A histidine in a loop, at the end of a short run of mostly polar residues, marks one edge of the binding site on our target, a DUF3888 domain-containing protein from Bacillales. The rest of the site mixes exposed hydrophobic side chains with acidic ones. Every structure and every effect on binding discussed here is a computational prediction, with no measurement behind it.

Target sequence: MRRPSILLVSITLLFLITTKVYSQDELTREKLLEETLLVRFDPTILEITDKLFMCERIIDIKRVDGDRKHEITIEVVTFEQAHSPPYDLFRITLIDTPSEINVINVKRARNLSTEQLNKHCGFKEGDM

Starting binder, a 93-residue helical miniprotein: DDEEPEEILYRFQRRALREAKEIKRELRRSNSRGELREVARKLRRARRRLRNAVRFFRENGYDPRYVDQIRRQLGSLLNSLRAKVLRKLRRAR

This is the structural model for those sequences.
């Protein structure tokens, strides 16, 4: 058989469509949950960075003591005018409880290269 | 001859951040109901200025992604301060 049959092409297209739908739904829900949680920490982050930020990611969440206390590690990239350099990467570790948010560690990498920024923010080469 | 749009946005957000920090300092040292009501008034004005500025930037075609970041991040900070003012007011009664 030198040409794919209509049946084989149809099965392949259906499989691709189904896979895309599942991936899209899962990413959207996980992204929305992450965005919802990050909103809680925006004031804390902004007080630390003293600059607007982008590319917010929760890179780790650990339960510390029961289900009401979590250690959360967040990364953000700060920028100057309208997303202009220098770009600094902040990694912030905090303890989140119902009564308070307590920052326990802050690390700052200054002046990211374009390659570092694209890698962190998920920008592909040429997107910028 | 006008200032670049991005410079206008940047100057606004720097002033808004500075104002929020000043309000936070004032809140930290305020304990009486009168002092806390004054902080609340300043906070209402800061929130109004942010709302009006965001509307102006949107109506005049400023970069919508940057305007939304200003609205979201500065708004979140001012809302956090408002929650702290309200908590202190409850304790002062």
């Amino acid at each position: 058989m030198r040409r794919p049959s209509i049946l084989l092409v149809s099965i392949t297209l259906l499989f691709l469509i189904t896979t895309k739908v599942y991936s899209q739904d899962e990413l959207t829900r996980e992204k929305l949950l992450e965005e919802t949680l990050l909103v809680r920490f925006d004031p804390t982050i902004l007080e630390i960075t003293d600059k607007l930020f982008m590319c917010e990611r929760i890179i780790d969440i650990k339960r510390v003591d029961g289900d009401r206390k979590h250690e959360i590690t967040i990364e953000v990239v700060t920028f100057e005018q309208a997303h202009s350099p220098p770009y600094d990467l902040f990694r912030i570790t905090l303890i989140d409880t119902p009564s308070e948010i307590n920052v326990i560690n802050v690390k700052r990498a200054r002046n990211l290269s374009t390659e570092q920024l694209n890698k962190h923010c998920g920008f592909k080469e040429g997107d910028m | 001859d006008d200032e670049e749009p991005e410079e206008i946005l940047y100057r606004f957000q720097r002033r808004a951040l500075r104002e929020a920090k000043e309000i936070k300092r004032e809140l930290r040292r305020s304990n009486s109901r009168g002092e806390l009501r004054e902080v609340a008034r300043k906070l209402r004005r800061a929130r109004r200025r942010l709302r009006n500025a965001v509307r102006f930037f949107r109506e005049n075609g400023y970069d919508p992604r940057y305007v939304d970041q200003i609205r979201r991040q500065l708004g979140s900070l001012l809302n956090s301060l408002r929650a702290k003012v309200l908590r202190k007011l409850r304790r002062a009664r």

The binder presents helices 1 and 3 to the site. The target offers D42, P43, L46 and E47 from a helix, with loop residues that include D50, L52, F53 and the run from F79 to H83. A script chooses the mutations, always in the binder, and each step is compared with the working design, the best so far. Because mutations arrive in groups, we can rarely credit or blame just one.

Step 1 makes Q69L, Q73L and L74Y on helix 3. Both glutamines hydrogen-bond to the backbone of target F53, Q69 also bonds to target H83, and L74 grazes target L46. Following these mutations, predicted binding is greatly reduced. The leucines find hydrophobic partners and Y74 rests against L46, but the glutamines' hydrogen bonds are gone. Covering polar groups without pairing them is a likely cost.

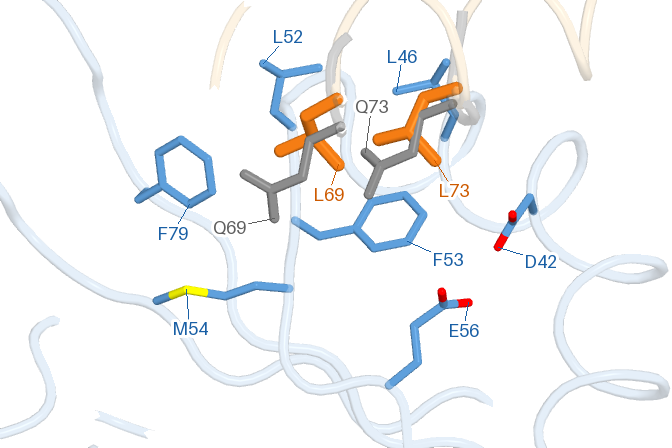
Q69L and Q73L near target L52, F53 and F79, with old side chains gray, new ones orange and target residues blue. In every panel, a dashed line is a polar contact in that particular model; a bond that most other predictions lack is treated as absent in the text.

Step 2 makes E7A, L17E and Q69E. E7 brushes target Q81, L17 lies against target L46 and D50, and Q69 reaches target F53, F79 and H83. After these mutations, the computed affinity is much lower. E69 keeps the H83 bond but loses the backbone bond. E17 gives up both of leucine's partners, plausibly because a carboxylate suits neither a hydrophobic neighbor nor an acidic one.

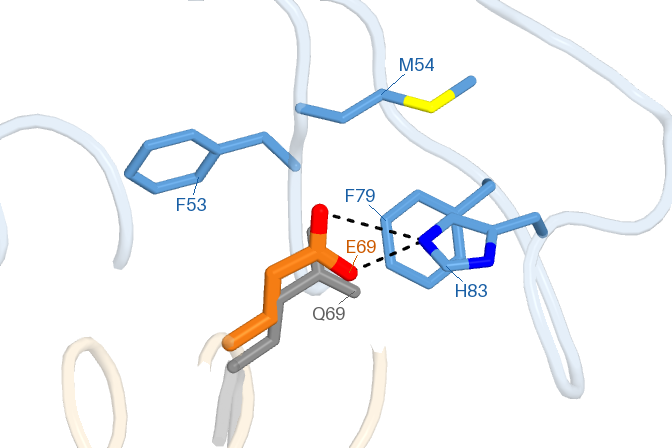
Q69E beside target F53, F79 and H83.

Step 3 makes E6Q, K24R and Q73A. E6 touches target A82, K24 forms a salt bridge with target E47, and Q73 sits against target L52 and F53. Computationally, this binder compares very unfavorably with the working design. Q6 adds contact with target H83 and R24 keeps the bridge, but the pose shifts, leaving A73 by target D42 and L46. Alanine cannot bond to the F53 backbone, so an anchor may be lost.

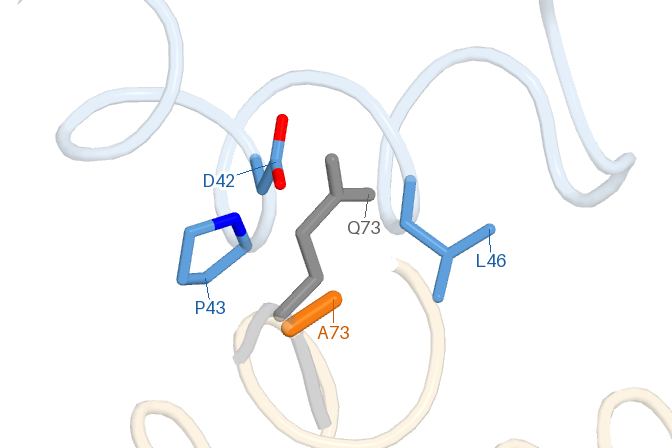
Q73A near target D42, P43 and L46, with the old binder laid onto the new pose.

Step 4 makes Y10R, K24H and Q73Y. Y10 hydrogen-bonds to target E80 and leans on Q81, K24 pairs with target E47, and Q73 bonds to the target backbone. Set against the working design, the variant is predicted to bind far more weakly. No reliable bound arrangement emerges, so we have no new contacts to interpret.

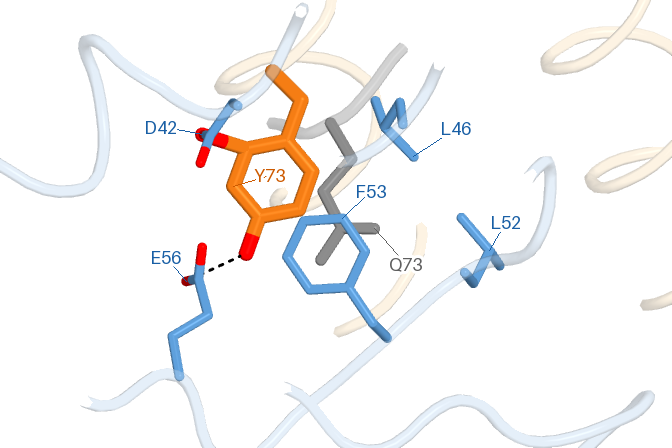
Q73Y with target L46, L52 and F53.

Step 5 makes Y10L and S76K. Y10 engages target E80 and Q81, while little S76 sits against target P43. Following the change, modelled binding drops sharply. L10 retains only Q81, and K76 stretches over target V39, D42 and P43 without forming a salt bridge. The missing tyrosine hydroxyl may matter, as may the added bulk at 76.

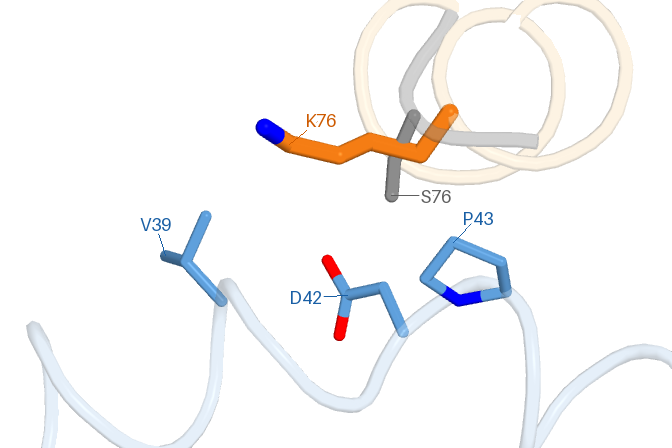
S76K beside target V39, D42 and P43.

Step 6 makes R65Q and Q69D. R65 rests on target H83, and Q69 bonds to both H83 and the F53 backbone. After these mutations, the predicted affinity is higher, and this becomes the working design. Q65 still touches H83, while D69 keeps the H83 bond and contact with target F79. The backbone bond from 69 is evidently dispensable here. A short carboxylate may suit the histidine, or removing arginine may help; glutamate made similar contacts in step 2, but alongside other changes.

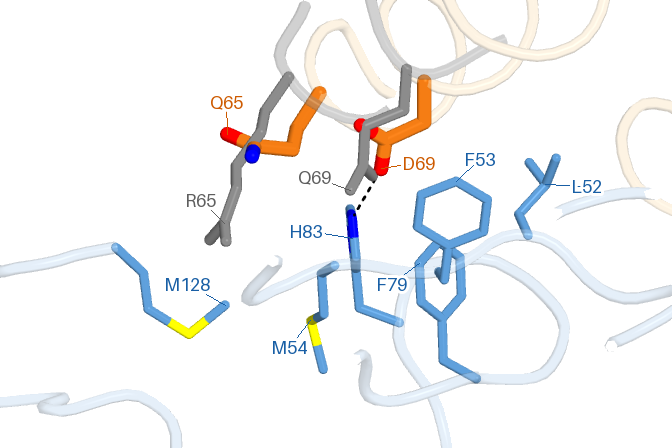
Q69D and R65Q near target F53, F79 and H83.

Step 7 makes E6D, E59R and D63N. E6 touches target A82, E59 on helix 2 has no lasting partner, and loop residue D63 skims A82. Computationally, the binder compares favorably with the working design and replaces it. D6 now meets target Q81 as well as A82, while R59 and N63 add no contacts. A closer fit at 6 could contribute, as could less negative charge facing an acidic site.

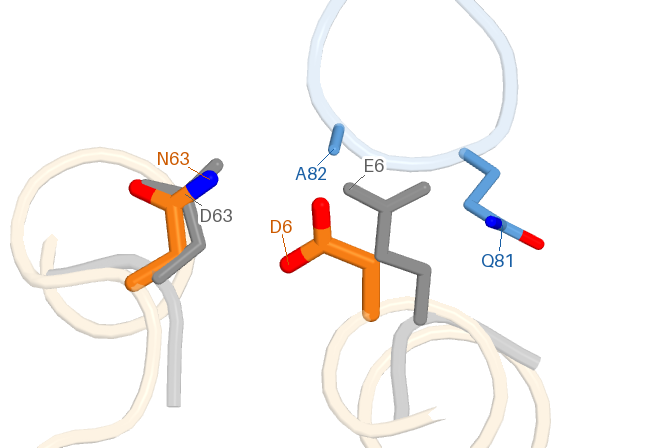
E6D and D63N beside target Q81 and A82.

Step 8 makes D6L and K24R. D6 lies against target Q81 and A82, and K24 pairs with target E47. The variant is expected to bind more weakly than the working design. Both new residues keep the same partners, although binder L77 loses touch with E47. The contacts explain little here.

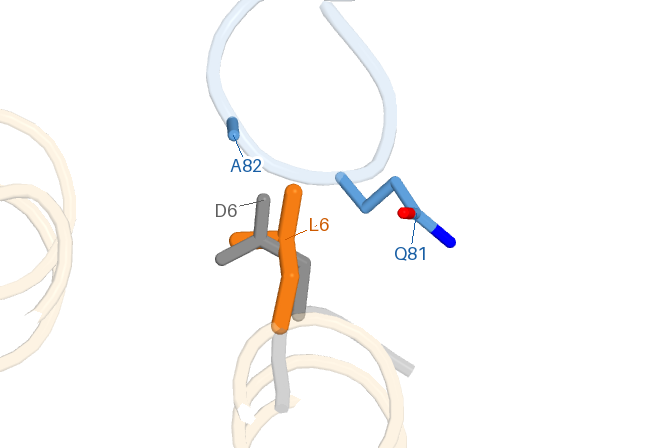
D6L beside target Q81 and A82.

Step 9 makes L17P, Q65I and L77V. Both leucines contact target L46, L17 also meets target D50 and L77 target E47, and Q65 only grazes target H83. Following these mutations, predicted binding is severely reduced, and the model cannot settle on a placement. Proline disrupts helices, and the β-branched isoleucine and valine favor them less than the residues they replace, so the scaffold itself may suffer.

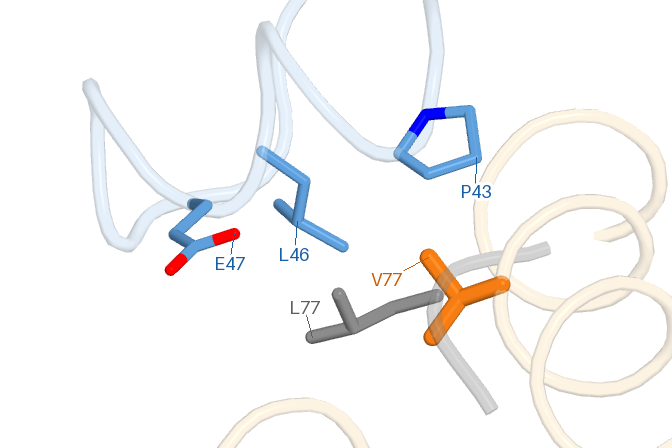
L77V with target P43, L46 and E47.

Step 10 makes Y10D, Q13V and K21R. Y10 bonds to target E80, Q13 lies on target L52, and K21 forms a salt bridge with target D50. After the change, the computed affinity is much lower. V13 and R21 keep their partners, but D10 puts a negative charge next to E80. Trading a hydrogen bond for repulsion is the likeliest cause.

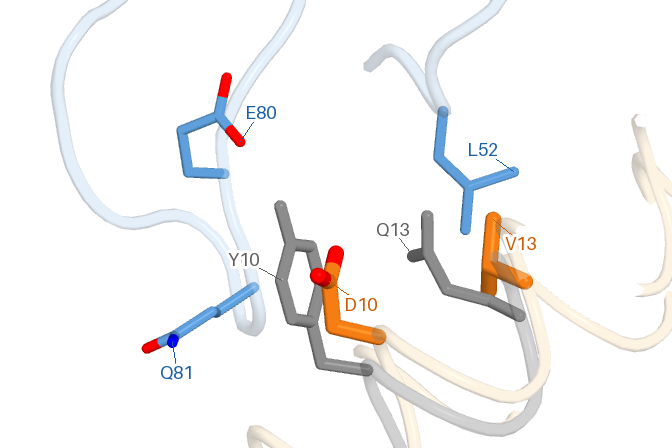
Y10D and Q13V near target L52, E80 and Q81.

Step 11 makes Y10N, K24N and S80Y. Y10 engages target E80 and Q81, K24 pairs with target E47, and binder S80 touches target P43. Computationally, this binder compares unfavorably with the working design. N10 bonds to Q81 instead of E80, N24 scarcely reaches E47, and Y80 stays on P43. The new bond apparently cannot repay the lost E80 bond and salt bridge.

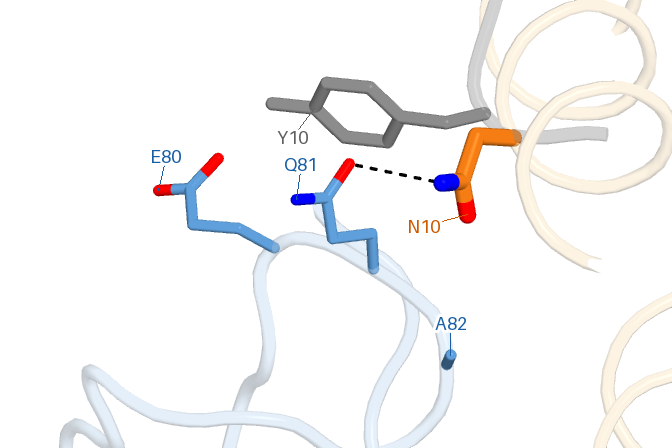
Y10N beside target E80, Q81 and A82.

Step 12 makes E7N, L17W and Q65N. L17 contacts target L46 and D50, whereas E7 and Q65 just brush target Q81 and H83, respectively. Against the working design, the variant binds more weakly in the model. Yet N7 gains hydrogen bonds to Q81, and W17 gains one to D50. Binder D6, K24 and S76 each lose a contact, suggesting that the large indole disturbs the fit. New hydrogen bonds do not guarantee improvement.

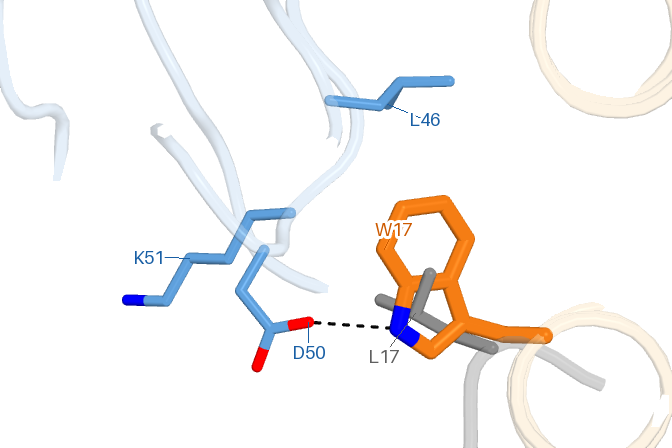
L17W near target L46, D50 and K51.

Step 13 makes K21R and N79R. K21 pairs with target D50, and binder N79 has no regular partner. Following these mutations, predicted binding is essentially unaltered, so the working design stays. R21 preserves the salt bridge and R79 remains unengaged. Either basic residue seems to serve at 21.

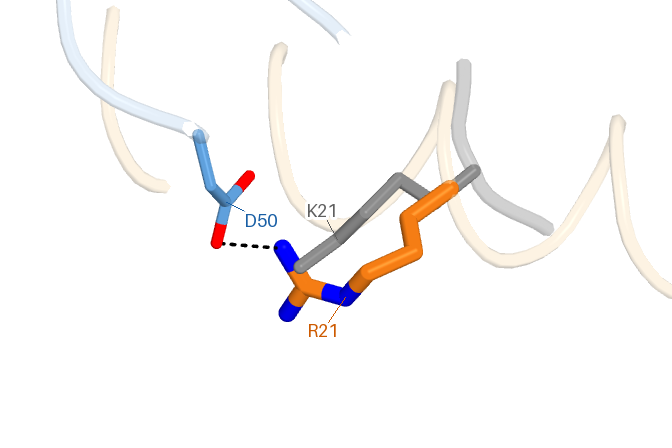
K21R beside target D50.

Step 14 makes E7R and Y66W. E7 skims target Q81, while Y66 spans target L52, F79, Q81 and A82. After the change, the computed affinity is about the same, and neither mutation is kept. R7 has no steady contact, and W66 holds only Q81 and A82. Binder Q13 gains a bond to the backbone of target E80, which may offset the losses.

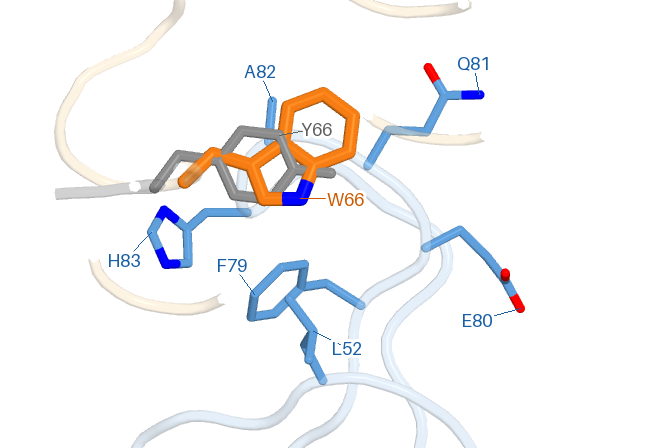
Y66W among target L52, F79, Q81 and A82.

Step 15 makes E7S, I70V and Q73M. E7 and I70 lightly touch target Q81 and L52, respectively, and Q73 bonds to the backbone of target F53. Computationally, the binder compares unfavorably with the working design. S7 bonds to Q81, and V70 still grazes L52. M73 preserves contact with L52 and F53 but lacks the hydrogen bond, a plausible cost, and binder R72 loses a salt bridge to target E56.

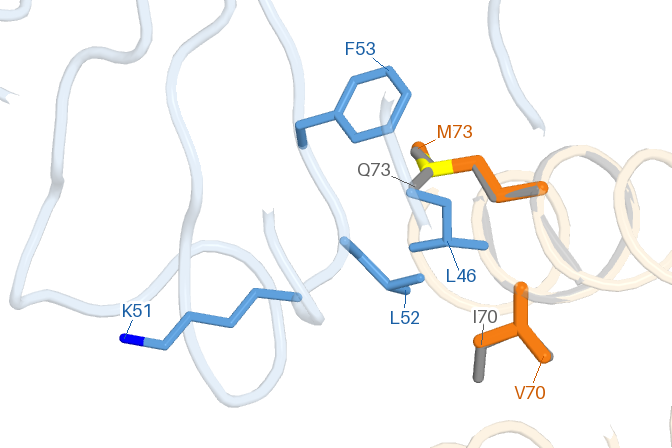
Q73M and I70V near target L46, L52 and F53.

Step 16 makes D69L and S80D. D69 touches target F79 and bonds to H83, while binder S80 lies against target P43. The variant is predicted to bind more weakly than the working design. L69 keeps F79 but loses the histidine bond, and D80 brings negative charge close to target E47. Either could explain the decline.

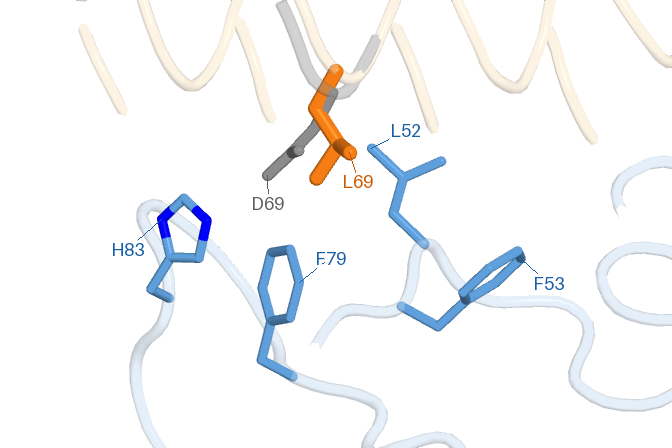
D69L near target F53, F79 and H83.

The best design overall is that of step 7, carrying E6D, E59R, D63N, R65Q and Q69D. It is predicted to bind better than the start, with a confidently modelled interface.

Final sequence: DDEEPDEILYRFQRRALREAKEIKRELRRSNSRGELREVARKLRRARRRLRNAVRFFRRNGYNPQYVDDIRRQLGSLLNSLRAKVLRKLRRAR

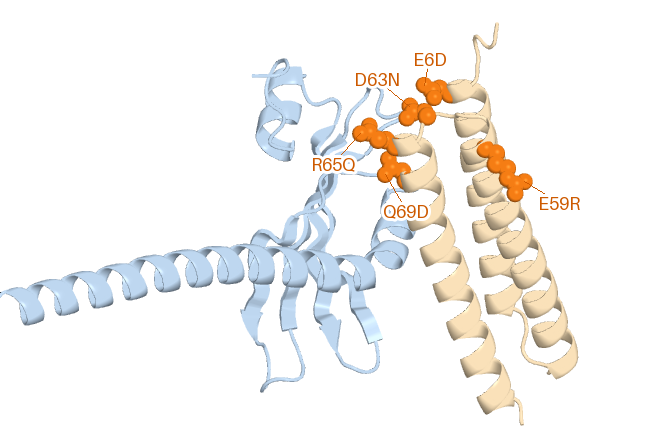
The whole final complex, with the target pale blue, the binder pale orange and side chains that differ from the start as orange spheres.

What does this target want? The predictions favor specific polar partners around a hydrophobic center. On the binder, that means tyrosine at 10 for target E80, glutamine at 73 for the target's F53 backbone, and aspartate at 69 for target H83. Every variant replacing Y10 or Q73 fares worse, though always with other mutations present. Leucines at 17 and 77 cover target L46, and an aromatic at 66 lies against the loop bearing target Q81 and A82.

Around the rim, the favored design places aspartate at 6, serines at 76 and 80 against target P43, and basic residues opposite the target's acids: lysine or arginine at 21 for D50, K24 and K84 for E47, and R72 for D42 and E56. The predictions argue against acids at binder positions 10, 17 and 80, proline within helix 1, and hydrophobic replacements that erase the hydrogen bonds at 69 and 73.